User: Here are the two sequences we start from.
Target, an ArsR family transcriptional regulator from a Thermoproteota archaeon: MNTLEKLIASTARIKILKILSKQPDMRMKDFLRKFGGKSSEAYRNLARFEKAGVITTEYGWDGNRKTRTVHLMVDRYRTQVLLRVIKILAEAENDEETLPEAKVFRR
Binder, a 112-residue nanobody and our first baseline: EVQLVESGGGLVQAGGSLRLSCVASGITIRNRALAWYRQPPGNERDWVATISRVGITYADSVKGRFTVSRDNAKNTLYLQMNSLEPEDTATYYCWDYSKKIWGQGTLVTVSS

Co-folded model of the target and the binder:
């Protein structure tokens, strides 16, 4: 499997892409809250995306407190391809809900 | 050297409008991925909006009130802020994804 295939071969990684597609930049604590589940699973999967250049994590300061942020690298072609895949998958799921019983017999 | 410089902040009453500017130098903003962030007083920096080759995405809290645009000729990114609320009070920053740089920020204060 190529890198992009590996990145979408996991329900957890698809969930991460869905979260970041709606909000491409957020604090790590907000991301973990949206992800749910175990933080170790989130970190492992974020590391895969970071190694592939799809995300970056940054450290900064908020007053005297160190903060960590997650950034979807929207300028990278690889990231744009992944976002297109997520959009297509979401559209296909909705089309299944609107086909054949509802439209064929128009009751 | 790559620099981002924000301006246009100030004091405005609730319901008012402001337009922020982020002038870039050392890079060309055309088709470039850039973002607006804000840091409310005493709080962490929050994402506001992102513009890239594929489109513009907004935080839910600003959708319908804020609009991002760019002027390639002036190498400037804009944030038009309408229907301002006191919770919009913050220092606003622009961010460049490619170089991973922040501007210095411009303060917006919204009074009731």
């Amino acid at each position: 499997m190529n890198t992009l295939e590996k990145l979408i071969a996991s329900t957890a990684r698809i969930k991460i892409l869905k979260i970041l597609s709606k909000q491409p930049d957020m604090r790590m604590k907000d991301f973990l809250r949206k992800f749910g589940g175990k933080s170790s699973e989130a970190y492992r999967n974020l590391a895969r995306f970071e190694k592939a250049g799809v995300i970056t994590t940054e450290y900064g300061w908020d007053g005297n407190r160190k903060t960590r942020t997650v950034h979807l690298m929207v300028d990278r072609y690889r990231t744009q391809v992944l976002l297109r895949v997520i959009k297509i998958l979401a559209e296909a799921e909705n089309d299944e809900e609107t086909l054949p019983e509802a439209k064929v017999f128009r009751r | 050297e790559v620099q981002l410089v924000e301006s246009g902040g100030g004091l405005v009453q609730a319901g008012g409008s402001l337009r922020l500017s982020c002038v870039a130098s050392g890079i060309t903003i055309r088709n470039r991925a850039l973002a607006w962030y804000r840091q409310p007083p005493g709080n962490e920096r929050d994402w506001v909006a992102t513009i890239s080759r594929v489109g513009i995405t907004y935080a839910d809290s600003v959708k319908g009130r804020f609009t991002v645009s760019r002027d390639n000729a002036k190498n400037t990114l804009y944030l038009q802020m309408n229907s301002l609320e006191p919770e919009d009070t913050a220092t606003y920053y622009c961010w460049d994804y490619s170089k991973k740089i922040w501007g210095q920020g411009t303060l917006v204060t919204v009074s009731s």
Where on the target does the nanobody sit, and what holds it there?

Advisor: It sits on a patch built from three kinds of structure. Target loops supply Q23, P24, M73, V74 and D75; strands supply D25, R27, E58, W61, D62, H71 and L72; helices supply S21, K22, Q80, L83, R84 and K87. Residues are numbered sequentially along each chain. Everything here, structures and outcomes alike, is computed by structure prediction, and nothing has been checked at the bench.

In the starting model, the binder's CDR1 residue A33 lies against target V74 and D75. CDR3 brings Y97, which hydrogen-bonds to target D25 and also covers V74 and D75, and K100, which forms a salt bridge with target E58. In CDR2, S52 meets target V74 and V54 meets target Q80. The framework helps too: Y37 hydrogen-bonds to target D25 and H71, W47 covers target Q23, P24 and D25, and E44 and D46 both pair with target R27, although E44 also sits near the like-charged D62.

User: Start with CDR1. Does the A33N design bind the target less well than the baseline?

Advisor: Yes, it is predicted to bind less well, so A33 stays. In the baseline, this small alanine nestles against target V74 and D75. The model finds no dependable placement for N33, so its new contacts can't be read. A likely reason is size: asparagine is bulkier than alanine, and the space beside V74 and D75 may be tight.

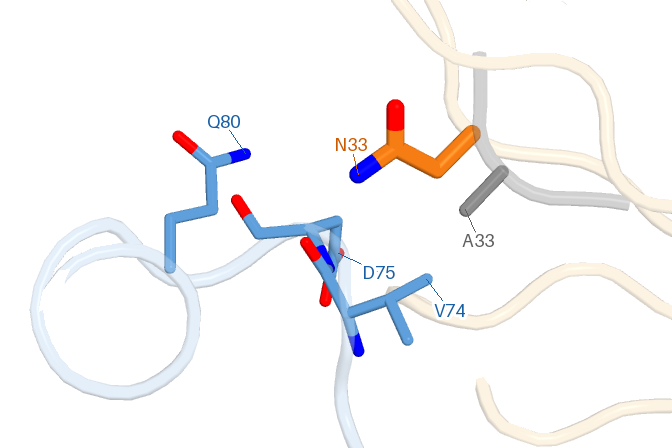
Close-up of A33N near target V74, D75 and Q80, with the old side chain gray, the new one orange and the target's residues blue. The close-ups each come from a single predicted structure, whose polar contacts are dashed; only those that persist from model to model count as bonds in the text.

User: Now CDR3. How would you rate Y97V for affinity: positive, negative or null?

Advisor: Negative, most likely, and the baseline is unchanged. Y97 hydrogen-bonds to target D25 and lies across D25, V74 and D75. V97 has no reliably modelled position. Valine has neither an aromatic ring nor a hydroxyl, so the substitution probably gives up both the broad contact surface and the hydrogen bond.

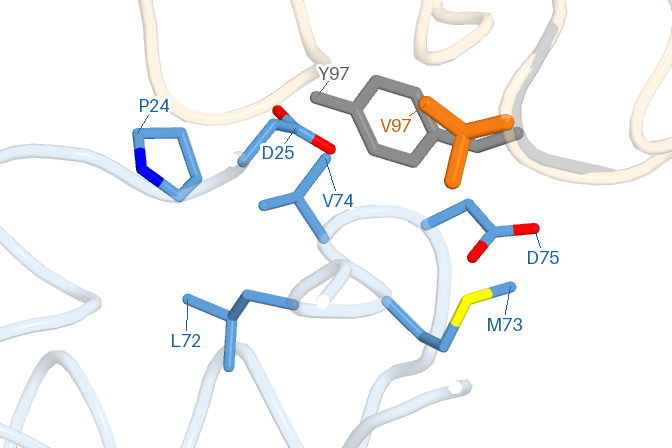
Close-up of Y97V, laid onto the earlier design's pose, near target P24, D25, L72, M73, V74 and D75.

User: What about a small polar residue there? What is the expected binding outcome of Y97S?

Advisor: Probably diminished binding, so Y97 is kept. The same contacts with target D25, V74 and D75 are at stake, and S97 is again placed without confidence. Serine does keep a hydroxyl, but on a much shorter side chain with no ring. The inference is that a hydroxyl alone doesn't replace tyrosine here.

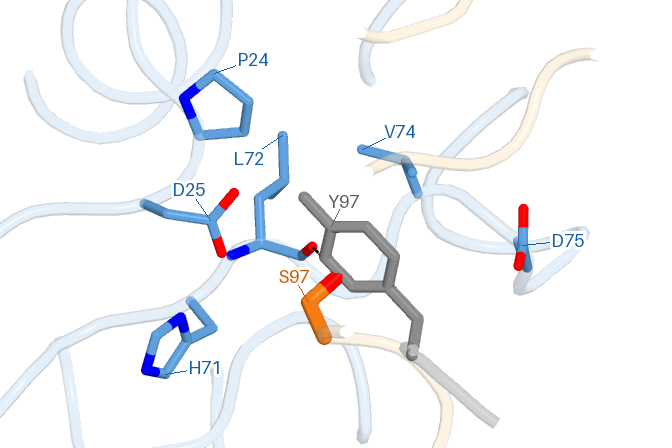
Close-up of Y97S near target P24, D25, H71, L72, V74 and D75.

User: Back to position 33, this time with a positive charge. If we make A33R, do we lose affinity?

Advisor: Yes, predicted affinity falls, and A33 remains in the baseline. One might hope that arginine would pair with the acidic D75 on the target, next to A33. The model shows no trustworthy pose for R33, so no such pairing can be claimed. Arginine is far larger than alanine, and crowding is the simplest inference.

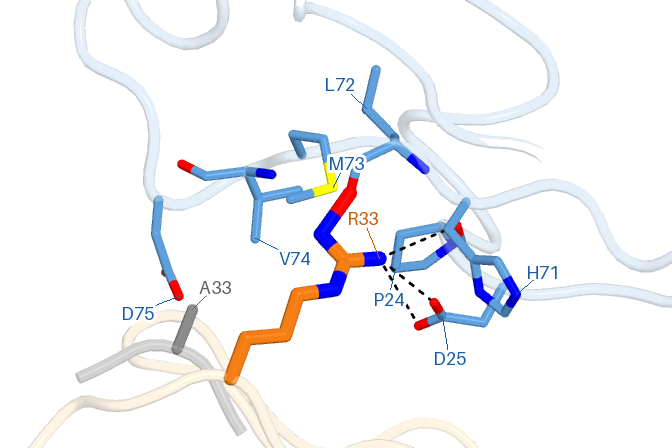
Close-up of A33R near target P24, D25, H71, L72, M73, V74 and D75.

User: Let's move to CDR2. Does the T50D design bind less well than the baseline?

Advisor: Yes, less well, according to the prediction, so T50 stays. In the baseline, T50 makes only light contact with target P24, D25 and V74. The position of D50 is uncertain. Aspartate would bring a negative charge close to the target's own acidic D25, and repulsion between them may be part of the cost.

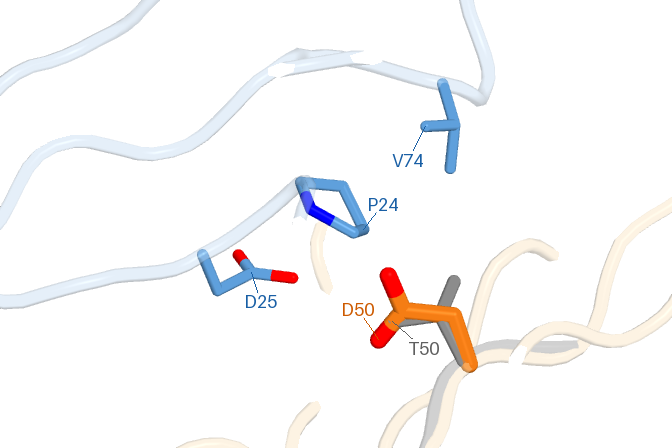
Close-up of T50D, laid onto the earlier design's pose, near target P24, D25 and V74.

User: Further along CDR2, would you rate T57V positive, negative or null for affinity?

Advisor: Positive, most likely, so V57 is carried forward in a new baseline. T57 only grazes target S21, K22 and P24. V57 settles more firmly against K22. Valine is about the same size as threonine but nonpolar, so it may pack better against the carbon chain of that lysine.

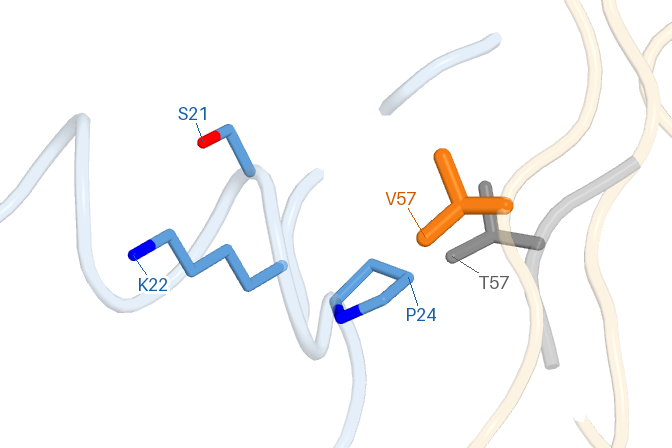
Close-up of T57V near target S21, K22 and P24.

User: With V57 in place, try a greasy residue at position 33. What is the expected binding outcome of A33L?

Advisor: Probably much diminished binding; the predicted loss is large, and A33 stays. The alanine still rests on target V74 and D75, while L33 has no pose worth trusting. Leucine is nonpolar, as alanine is, so polarity can't be the objection. Its extra bulk remains the likeliest one.

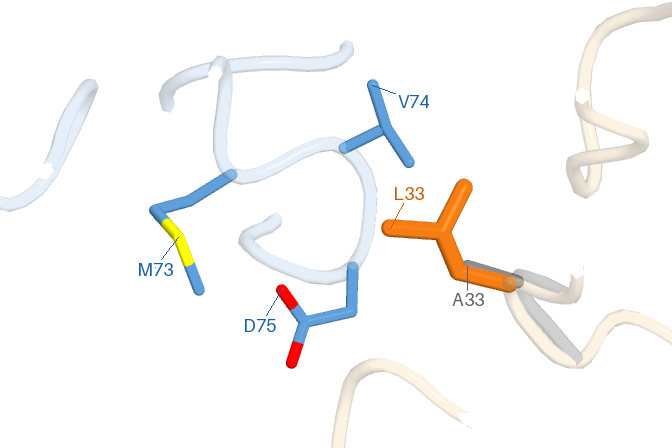
Close-up of A33L, laid onto the earlier design's pose, near target M73, V74 and D75.

User: In CDR3, K100 could become the other long basic residue. If we make K100R, do we lose affinity?

Advisor: No, we are predicted to gain it, and R100 joins V57 in the baseline. In the V57 model, K100 has drifted from its starting salt bridge and only brushes target M73. R100 forms a salt bridge with target E58, and V57 now also touches target P24. Both residues carry a positive charge, but arginine spreads its charge over a wider group, which may make E58 easier to engage.

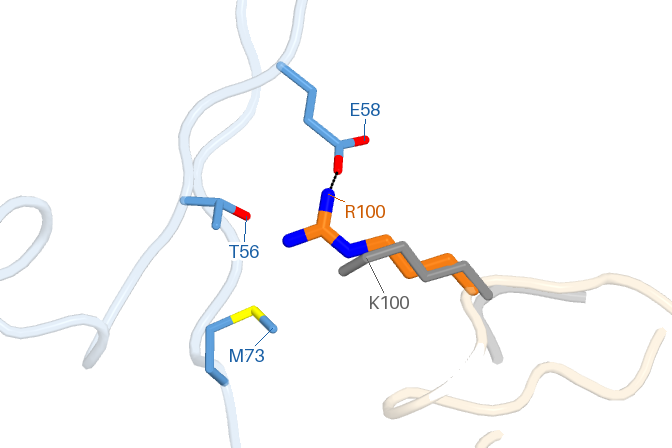
Close-up of K100R near target T56, E58 and M73.

User: Next is a CDR2 arginine cut back to alanine. Does the R53A design bind less well than the baseline?

Advisor: No, it is predicted to bind better, so A53 is carried forward with V57 and R100. R53 sits close to target R84, and two positive charges at short range repel. A53 makes only slight contact with target Q80 and R84, so the gain probably comes from removing that clash of charge rather than from any new grip.

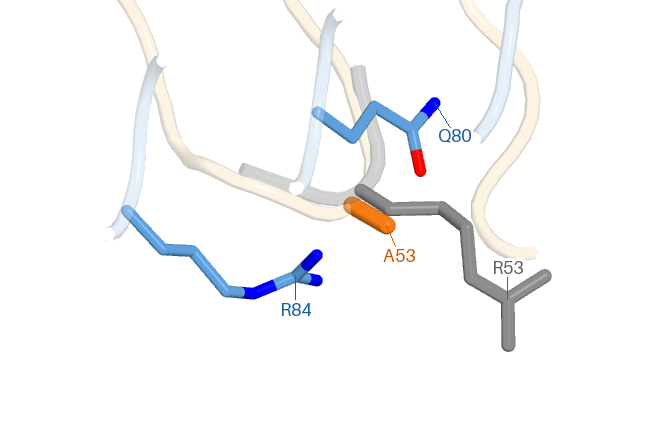
Close-up of R53A near target Q80 and R84.

User: Return to Y97 in this improved baseline. Is Y97I positive, negative or null for affinity?

Advisor: Negative, most likely, so Y97 stays. In this baseline Y97 covers target V74 and D75, and I97 keeps only D75. Neighbours shift as well: the binder's S52 picks up V74 and S98 picks up D75, while T50 loses V74. Those gains don't seem to make up for the missing tyrosine, perhaps because isoleucine has no flat ring to lay across V74.

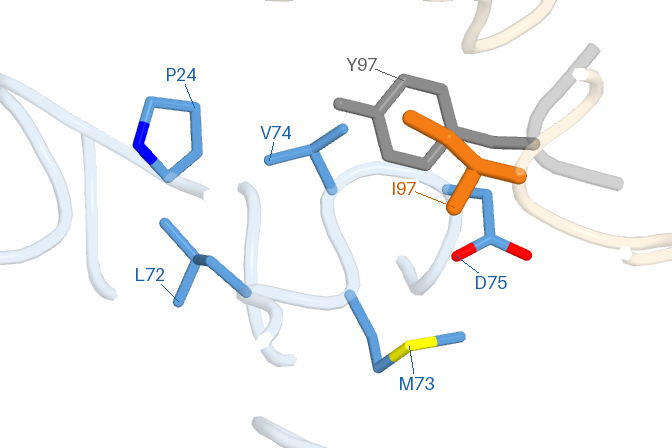
Close-up of Y97I near target P24, L72, M73, V74 and D75.

User: Then keep the ring and drop only the hydroxyl. What is the expected binding outcome of Y97F?

Advisor: Probably diminished binding, and Y97 is retained. F97 still lies against target V74 and D75, so the ring by itself isn't enough. Nearby, S52 gains contact with V74 and T50 loses it. The side chains differ only by the hydroxyl, which suggests that it matters. That stays tentative, because its hydrogen bond to target D25 appears in the starting model but not in this baseline.

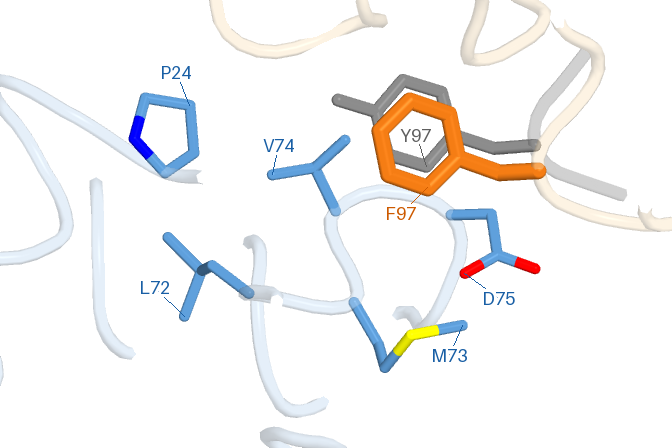
Close-up of Y97F near target P24, L72, M73, V74 and D75.

User: What about one extra methyl group in CDR2? If we make S52T, do we lose affinity?

Advisor: Yes, predicted affinity falls a long way, so S52 stays. S52 has only faint contact with target V74, and T52 can't be placed with confidence. Threonine keeps the hydroxyl and adds a methyl group, so a lack of room is a reasonable guess, though the contacts don't prove it.

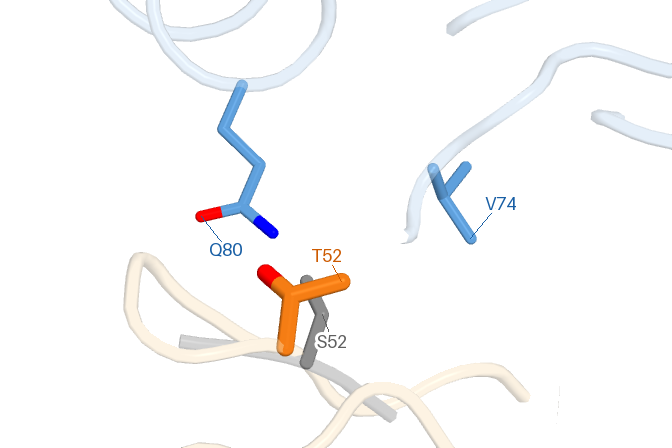
Close-up of S52T near target V74 and Q80.

User: Now a charge reversal in CDR1. Does the R30E design bind less well than the baseline?

Advisor: No, about as well, by the prediction. The baseline is left as it is, with R30. Neither R30 nor E30 holds any steady contact with the target. Swapping a positive charge for a negative one is a drastic change, so the flat result fits a side chain that lies outside the working interface.

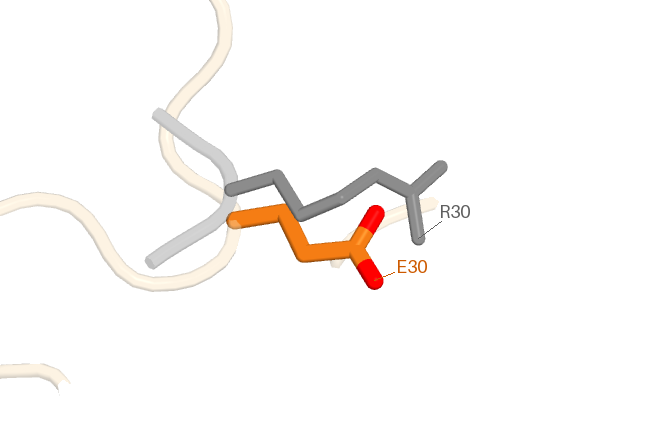
Close-up of R30E, with no target residue close enough to be drawn.

User: Position 50 again, now with a nonpolar residue. Would you rate T50V positive, negative or null?

Advisor: Negative, most likely, and strongly so; T50 stays. The contacts don't explain this one. T50 lies against target V74, and V50 keeps that contact and adds P24, which looks like an improvement on paper. Valine lacks threonine's hydroxyl, but no hydrogen bond from T50 to the target is seen, so the cause remains open.

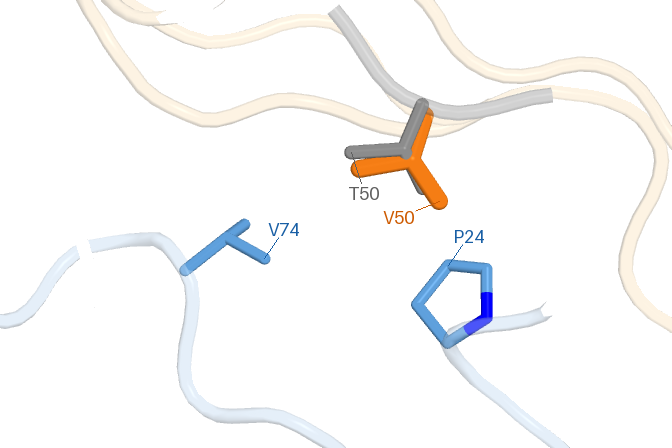
Close-up of T50V near target P24 and V74.

User: One more at position 33, with a modest increase in size. What is the expected binding outcome of A33V?

Advisor: Probably much diminished binding, so A33 is kept. Alanine's contact with target V74 and D75 is again replaced by a side chain the model can't position reliably. Valine is nonpolar and only a little larger than alanine, which suggests that there is very little spare room here.

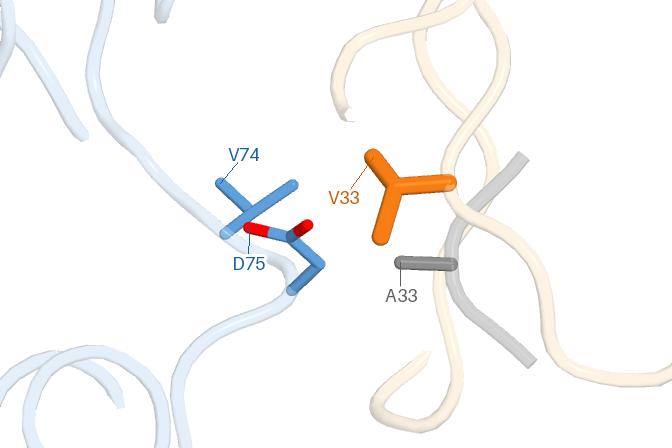
Close-up of A33V near target V74 and D75.

User: And position 53, where alanine now sits near R84? If we make A53D, do we lose affinity?

Advisor: No, affinity is predicted to be kept, with no clear gain either, so A53 stays in the baseline. Like A53, D53 makes only light contact with target Q80 and R84. The backbone of the binder's V54 gains a hydrogen bond to target K87. Aspartate's charge is opposite to R84's, but no salt bridge forms in the model, which may be why little changes.

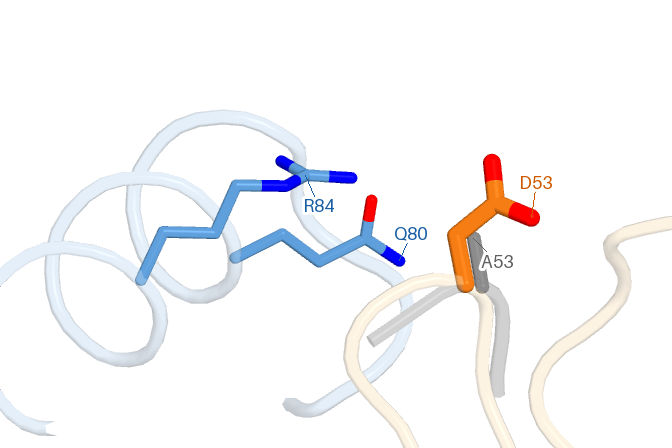
Close-up of A53D near target Q80 and R84.

User: Which design does that leave as the best?

Advisor: The one carrying T57V, K100R and R53A together, predicted to bind far better than the starting nanobody. Its interface is modelled with moderate confidence.
Best design: EVQLVESGGGLVQAGGSLRLSCVASGITIRNRALAWYRQPPGNERDWVATISAVGIVYADSVKGRFTVSRDNAKNTLYLQMNSLEPEDTATYYCWDYSKRIWGQGTLVTVSS

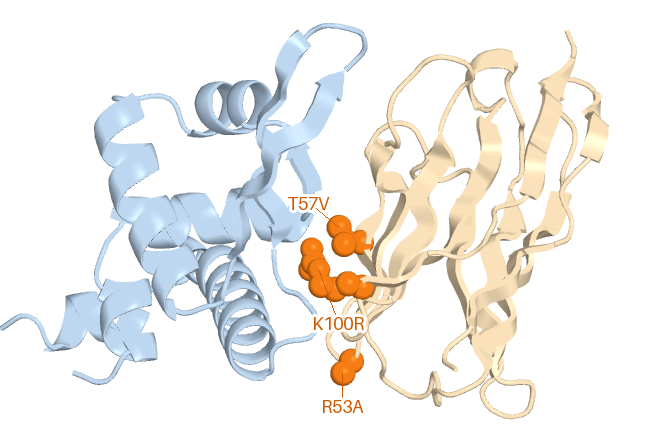
The whole final complex, with the target pale blue, the binder pale orange and the side chains that differ from the start shown as orange spheres.

User: So what does this target want from a binder?

Advisor: The predictions favor a close fit around target V74 and D75. Position 33 should stay a small alanine: asparagine, arginine, leucine and valine all look worse, whatever their polarity. Position 97 favors tyrosine, since neither a ring without the hydroxyl (phenylalanine) nor a hydroxyl without the ring (serine) holds up. Keep S52, where even threonine is costly, and T50, where both aspartate and valine lose, the latter for no visible reason.

Around that core, the predictions favor a nonpolar valine at 57 against target K22 and P24, and arginine at 100 to pair with target E58. At 53, avoid a positive charge facing target R84; alanine and aspartate do about equally well. Position 30 seems free to vary, at least between arginine and glutamate.

The framework residues Y37 and W47 also line the modelled interface, around target D25 and P24, but no substitution tests them, so keeping them is caution rather than a lesson. The broader warning is to avoid added bulk where the fit is tight and like charges face to face, and not to trust contacts alone: T50V gains one and is still predicted to bind far less well.